# Changing a minibinder against a Bacillales IrrE-like protein

The target is an IrrE N-terminal-like domain-containing protein from Bacillales.

Target sequence: MKKESLDLVVRELLERSGSLAKIKLENHFPGNRIAGGKYSMGTHTITLYMEEIMKQCQQLFSSADRFLDYFTVVFAHELGHAEDTELEELANYLDSCITEQERCLTALKIEENAWAFAEKLLPDMDKAFMQKIIYHSLKPYREQLQVEPA

Starting minibinder: MRRRTLDLEVLDGNGLMGTRYNVEVEEDPERDAYRVEFDDDVDDGPTGEMQAMLTLRNIAREVAKELGIRARVRVRRLGKDLFEAEIRPIR

Co-folded model of the target and the binder:
């Protein structure tokens, strides 16, 4: 994948979203989880992890052919966090939650907000491609909520 | 303590079925338990802690399956970016 293609996606989505977030492209997530991106609230910074994005794309689609599209979807999701006007309130509530169910519900809402933003930001993205990513991203929260009834 | 590495397919915190993790499992015979440690950069990310805990819980379930045991799993945060799953056989 050419660096010029990544830089073009970054510039285009920053302009389209109106975001002032700082963007870091790093090779590896500093942890054991396979995380493609992170939004840091305190520094208003999005970090994208290229090796993890590649691993996720290969595992979910059995190929790296769609790497640039996958990167674009991950970045749009993180922009969704960066531009979410409810995020600070939801994060504060998450820290104040008493039960694991309330914590999981709040985290799910934060992620759903980000995906809703990403869908609006990427109207021309292959819908089946994007819905598969979204489905899998939200599945752990939804499964956890089915085990612990309200 | 005895350590081994497992190559596992896991439903991780990103929700990807069949995501492969290379997992180091520590056997603690004194406590009749297995442990998996998990480092994650959760700093001030809005959902990072929940993602890390959900991922580690699923990893621990797959470890139990690979070991051929029924187990109770407990996940906890040990420090800023450090998590542990304790896997106790149900006997």
């Amino acid at each position: 994948m050419k660096k010029e293609s990544l830089d073009l996606v970054v510039r285009e989505l920053l302009e389209r979203s109106g975001s002032l977030a700082k963007i870091k492209l790093e090779n590896h997530f500093p942890g054991n989880r396979i995380a493609g991106g992170k939004y840091s609230m305190g520094t208003h910074t999005i970090t994208l992890y290229m090796e993890e994005i590649m691993k996720q794309c290969q595992q979910l689609f059995s190929s790296a052919d769609r790497f640039l599209d996958y990167f674009t979807v991950v970045f749009a999701h993180e922009l969704g966090h960066a531009e979410d006007t409810e995020l600070e309130e939801l994060a504060n509530y998450l820290d104040s939650c008493i039960t694991e169910q309330e914590r999981c519900l709040t985290a799910l809402k934060i992620e759903e907000n980000a995906w809703a933003f990403a869908e609006k930001l990427l109207p021309d993205m292959d819908k089946a491609f994007m819905q598969k990513i979204i489905y899998h991203s939200l599945k752990p929260y939804r499964e956890q909520l089915q085990v612990e009834p309200a | 303590m005895r350590r081994r590495t497992l190559d596992l397919e896991v439903l991780d915190g990103n929700g990807l079925m069949g995501t492969r993790y290379n997992v180091e499992v520590e056997e603690d015979p004194e406590r009749d338990a297995y442990r998996v440690e998990f480092d994650d950069d959760v700093d001030d990310g809005p959902t990072g802690e929940m993602q890390a805990m959900l991922t580690l819980r699923n990893i621990a379930r797959e470890v139990a399956k690979e070991l051929g045991i029924r187990a109770r799993v407990r996940v906890r945060r040990l420090g800023k970016d450090l998590f542990e799953a304790e896997i106790r056989p149900i006997r």

Every structure and binding outcome here was predicted by computer, and none was measured.

## Step 1: L54E

Binder L54, in the first helix, packed against the target's P140, Y141 and Q144. With glutamate there, predicted binding suffered badly, and the change was dropped. No reliable pose emerged, probably because a charge is costly to bury against proline and tyrosine rings.

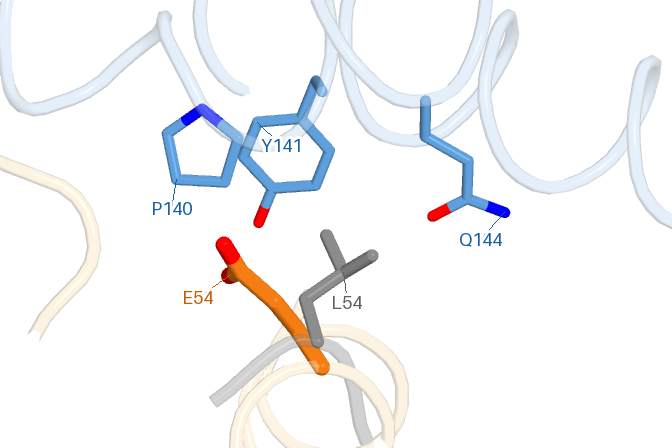
L54E by target P140, Y141 and Q144, with the old side chain gray, the new one orange and target residues blue. These views use one predicted model apiece and draw its polar contacts as dashes; the discussion ignores those that don't recur across predictions.

## Step 2: R57Q

Binder R57, on the same helix, only grazed target Q144. The glutamine variant was expected to bind on par with the parent sequence, which stayed in place. Q57 hydrogen-bonded to Q144, but that bond apparently added little.

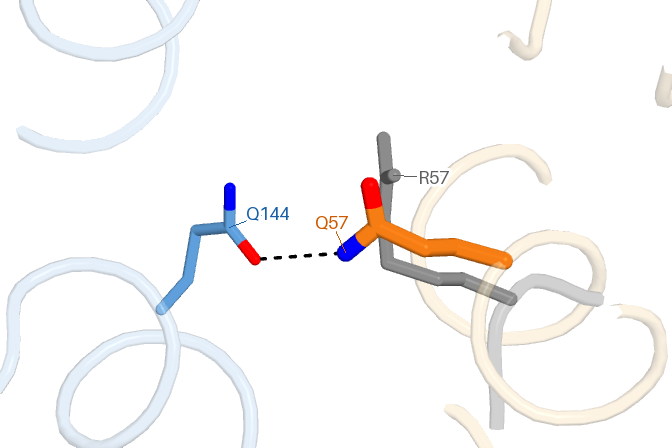
R57Q beside target Q144.

## Step 3: D40L

The binder's loop residue D40 packed on target F29 and R33, forming a salt bridge with the arginine. The sequence containing leucine bound about as tightly in the model and was set aside. L40 merely brushed target N32, while binder D41 gained a backbone hydrogen bond to R33, which may have compensated.

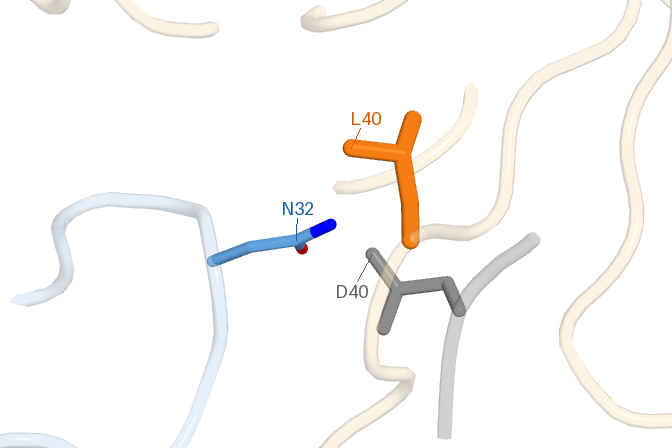
D40L near target N32, with the old binder overlaid on the new pose.

## Step 4: D41E

Binder D41 lay against target F29 and P30 and paired with K38. Predicted binding was unaffected by lengthening it to glutamate, so aspartate stayed. E41 kept only the P30 contact, but binder D44 took over the salt bridge to K38, suggesting that this loop's acids can cover for each other.

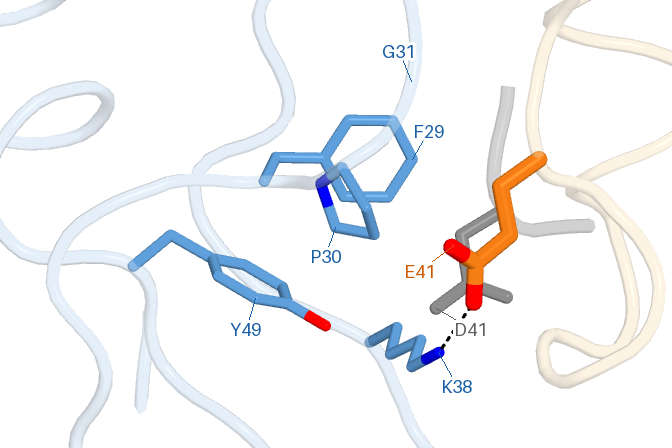
D41E with target F29, P30, G31, K38 and Y49.

## Step 5: L16I

In another binder loop, L16 packed on target Q56 and L60. The isoleucine variant was expected to match the parent sequence and was not kept. I16, similarly sized and hydrophobic, preserved both contacts and added target Q59, though binder T19 lost its hydrogen bond to that residue.

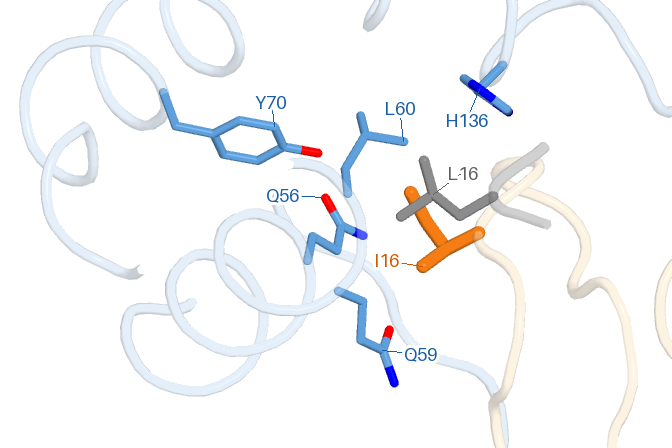
L16I with target Q56, Q59, L60, Y70 and H136.

## Step 6: L16N

The same leucine, against target Q56 and L60, next became polar asparagine. This sequence bound with essentially unchanged tightness in the model, and leucine remained. N16 made no lasting target contact, so packing here seemed to contribute little.

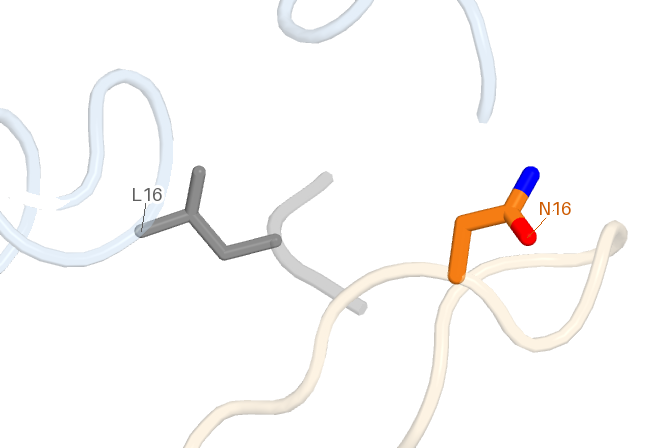
L16N, with the old binder overlaid on the new pose and no target residue near enough to draw.

## Step 7: G45E

Binder G45, in the acidic loop, made only glancing contact with target Y39. With glutamate, predicted binding improved, and this became the parent sequence. E45 formed a salt bridge with target R33 and packed on K38, while the backbones of binder D41 and D43 gained hydrogen bonds to K38. An acid probably suited the space between these positively charged target residues.

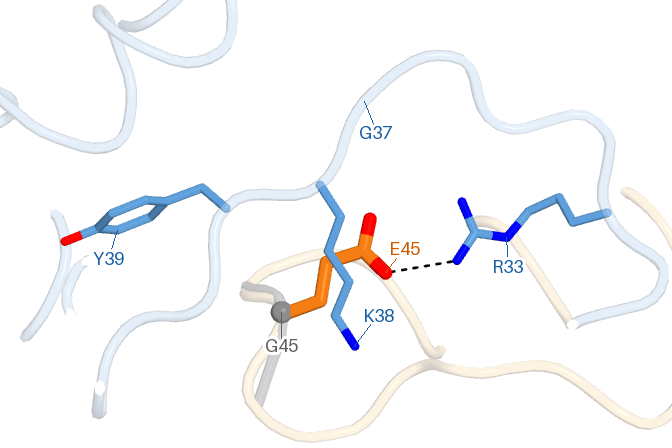
G45E with target R33, G37, K38 and Y39.

## Step 8: T47Y

The binder's loop residue T47 packed on target A107, I110 and E111 and hydrogen-bonded to E111. The tyrosine variant was expected to bind more weakly than the parent sequence and was discarded. Y47 packed on target M41, H81, L87 and I110 and hydrogen-bonded to H81, but the E111 bond disappeared and the pose shifted. The ring was probably too large for threonine's niche.

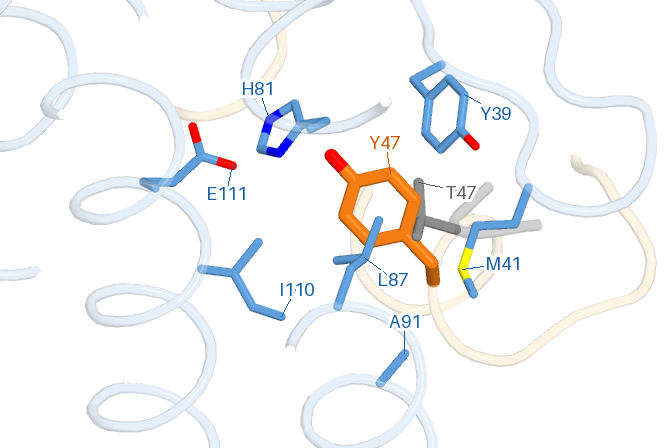
T47Y near target M41, H81, L87, I110 and E111, with the old binder overlaid on the new pose.

## Step 9: G18S

G18, in the binder's second strand, was scarcely in contact with target Q59. The sequence containing serine bound more tightly in the model and became the parent sequence. The S18 backbone hydrogen-bonded to Q59 as binder T19 stopped doing so, and binder D12 and N14 gained bonds to the backbone of target I34. Serine, less flexible than glycine, may have steadied this stretch.

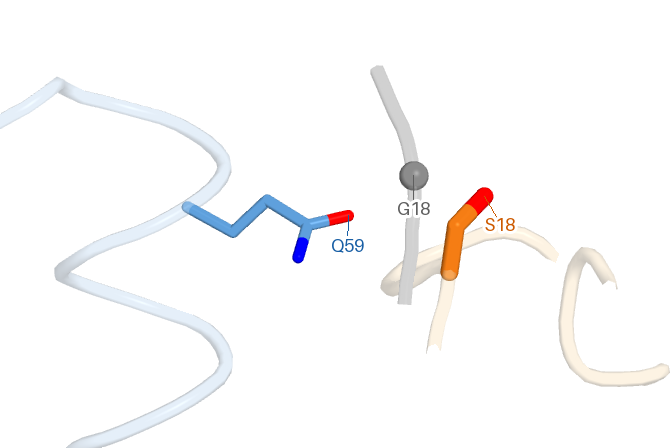
G18S beside target Q59.

## Step 10: F38W

F38, in the binder's third strand, rested on target N32 and R33. Predicted binding suffered with tryptophan, so phenylalanine stayed. W38 touched the same residues, but binder D12 lost its packing on target I34, and L16 left target H136 and S137. The larger ring may have nudged their loop out of place.

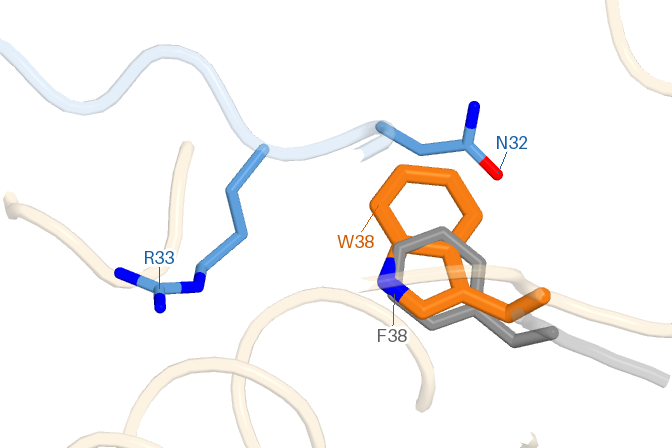
F38W against target N32 and R33.

## Step 11: S18A

Binder S18, whose backbone bonded to target Q59, was changed to alanine. The variant was expected to bind more weakly, and serine was retained. A18 kept the Q59 bond, so that bond alone could not explain serine's advantage. Binder D12 and N14 left target I34 for Y135, H136 and K139, hinting that the hydroxyl helped position their loop.

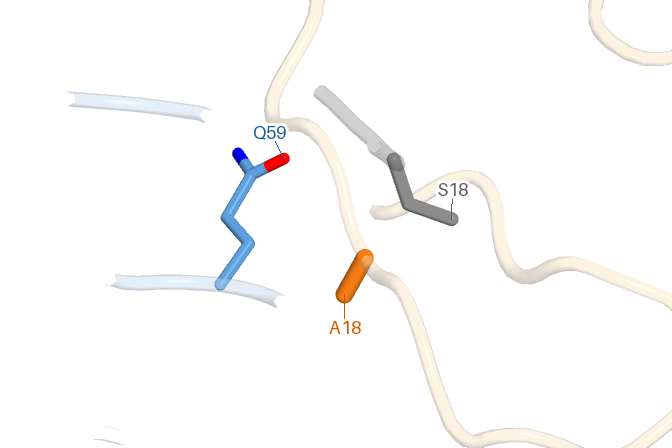
S18A beside target Q59.

## Step 12: G13A

The binder's loop residue G13 lightly touched target P140. The sequence containing alanine bound more loosely in the model and was dropped. A13 still only skimmed P140, while the contacts of binder L16 with target S137 and binder Q51 with target Y141 were lost. The loop may need a backbone shape that glycine adopts more easily.

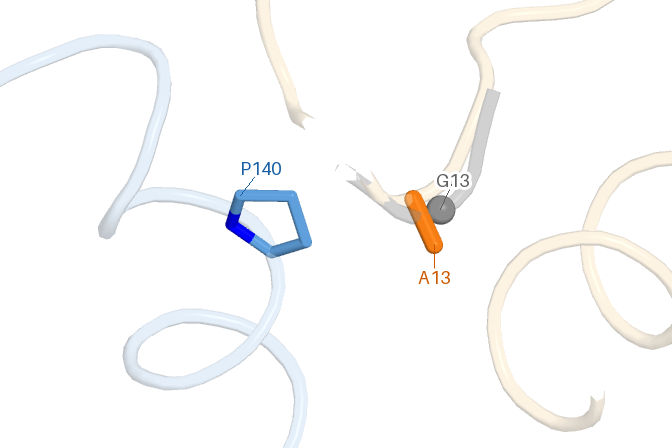
G13A near target P140.

## Step 13: R72Y

R72, in the binder's fourth strand, had no persistent target contact. Predicted binding improved with tyrosine, and the change joined the parent sequence. Y72 made no steady contact either, so the interface does not explain the gain. Tyrosine favors strands and might have helped the binder's own fold.

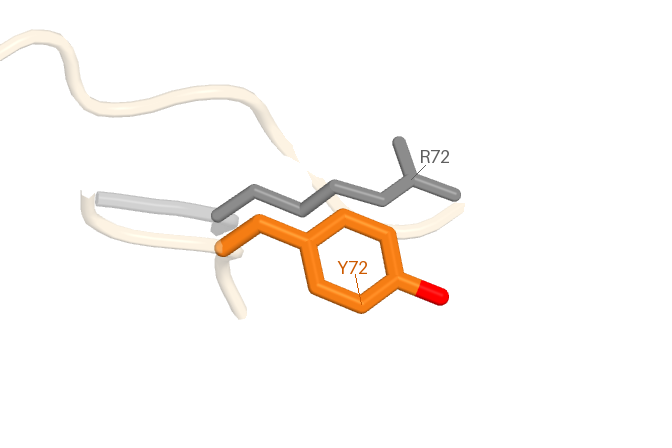
R72Y, with no target residue near enough to draw.

## Step 14: T47Y

Tyrosine was tried at binder position 47 in the updated parent sequence, where threonine still sat against target A107, I110 and E111. The variant was expected to bind more weakly and was not adopted. Y47 packed on target H81, L87 and I110 and bonded to the Y39 backbone, but again lost the hydrogen bond to E111. Binder P46 also came away from Y39, consistent with crowding.

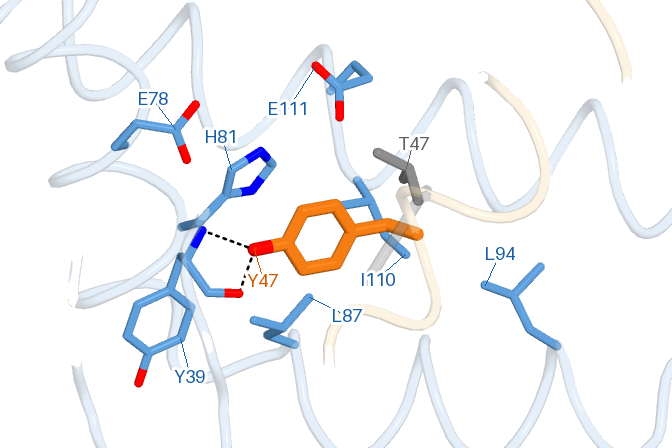
T47Y with target Y39, E78, H81, L87, L94, I110 and E111.

## Step 15: D12S

The binder's loop residue D12 packed on target I34 and hydrogen-bonded to its backbone. The sequence containing serine bound about as tightly in the model, so aspartate stayed. S12 hardly reached I34, suggesting that this contact was dispensable by itself.

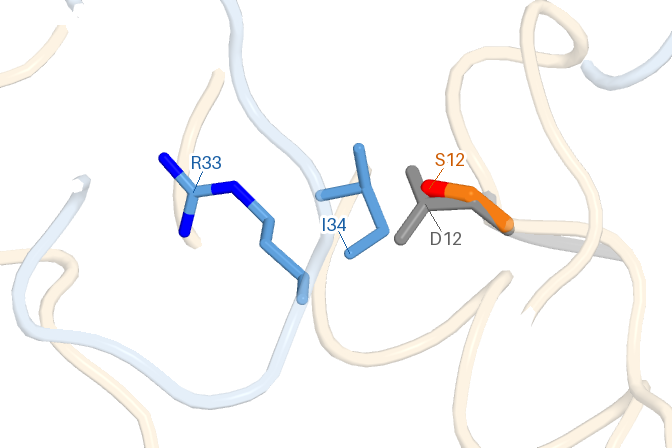
D12S near target R33 and I34.

## Step 16: M50R

M50, in the binder's first helix, nestled among target R103, C104, A107 and Y141. Predicted binding suffered greatly with arginine, and the change was rejected. R50 kept Y141 and formed a salt bridge with target E100, but gave up the other packing. The bridge probably could not repay that loss, especially with a positive charge brought near R103.

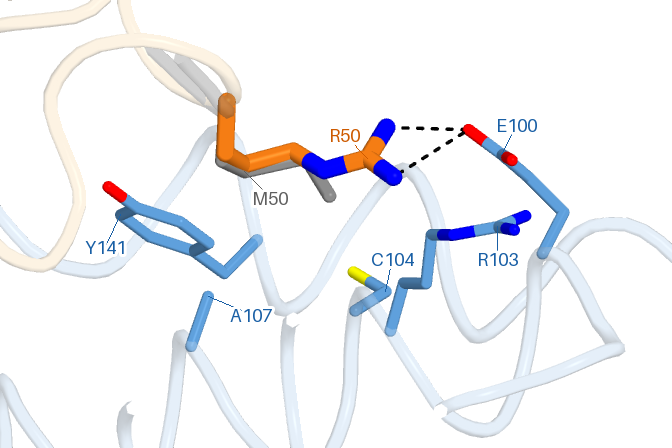
M50R with target E100, R103, C104, A107 and Y141.

## Step 17: L54M

Binder L54, now packed on target Y141 and Q144, became methionine. The variant was expected to bind on par with the parent sequence, and leucine was kept. M54 lay against target P140 and Y141. Together with the glutamate result, this suggested that hydrophobic character mattered more here than exact shape.

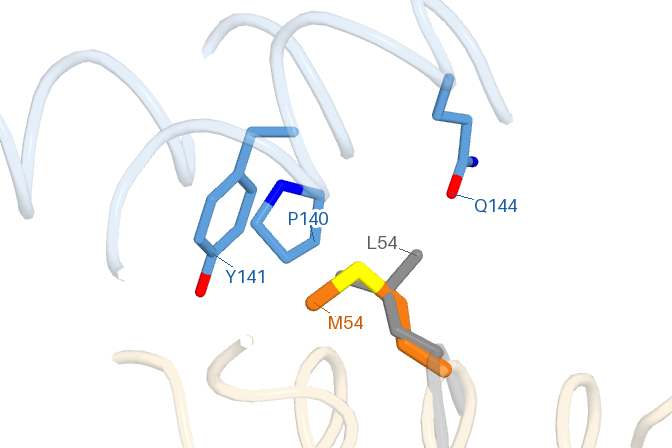
L54M with target P140, Y141 and Q144.

## The final design: G45E, G18S and R72Y

The best design carried these three changes. It had a confidently modelled interface and was predicted to bind far better than the starting minibinder.

Final sequence: MRRRTLDLEVLDGNGLMSTRYNVEVEEDPERDAYRVEFDDDVDDEPTGEMQAMLTLRNIAREVAKELGIRAYVRVRRLGKDLFEAEIRPIR

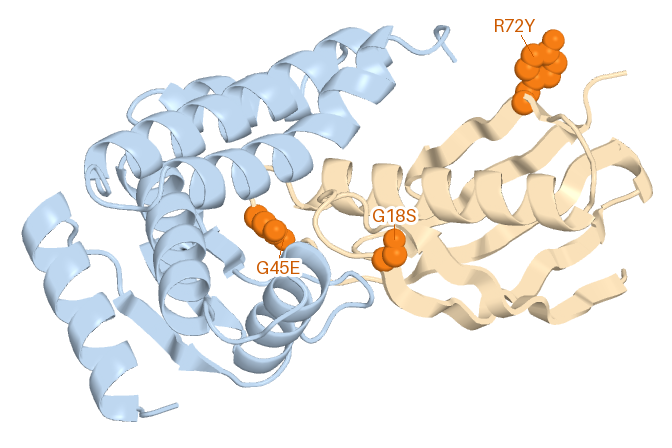
The final complex, with the target pale blue, the binder pale orange and side chains that differ from the start as orange spheres.

## What this target wants from a binder

The predictions favor hydrophobic side chains on the binder's first helix: methionine at 50 against target C104, A107 and Y141, and leucine or methionine at 54 against Y141. Arginine at 50 and glutamate at 54 caused the largest predicted losses.

They also favor an acidic loop facing target R33 and K38, particularly glutamate at binder position 45. Threonine at 47 suits target E111, and phenylalanine at 38 suits N32 and R33. The bulkier tyrosine at 47 and tryptophan at 38 are best avoided.

Elsewhere on the binder, the models prefer serine at 18 by target Q59, glycine at 13 and, for reasons the contacts leave open, tyrosine at 72. Positions 12, 16, 40, 41 and 57 tolerated the changes tried, so their individual contacts appear to matter less.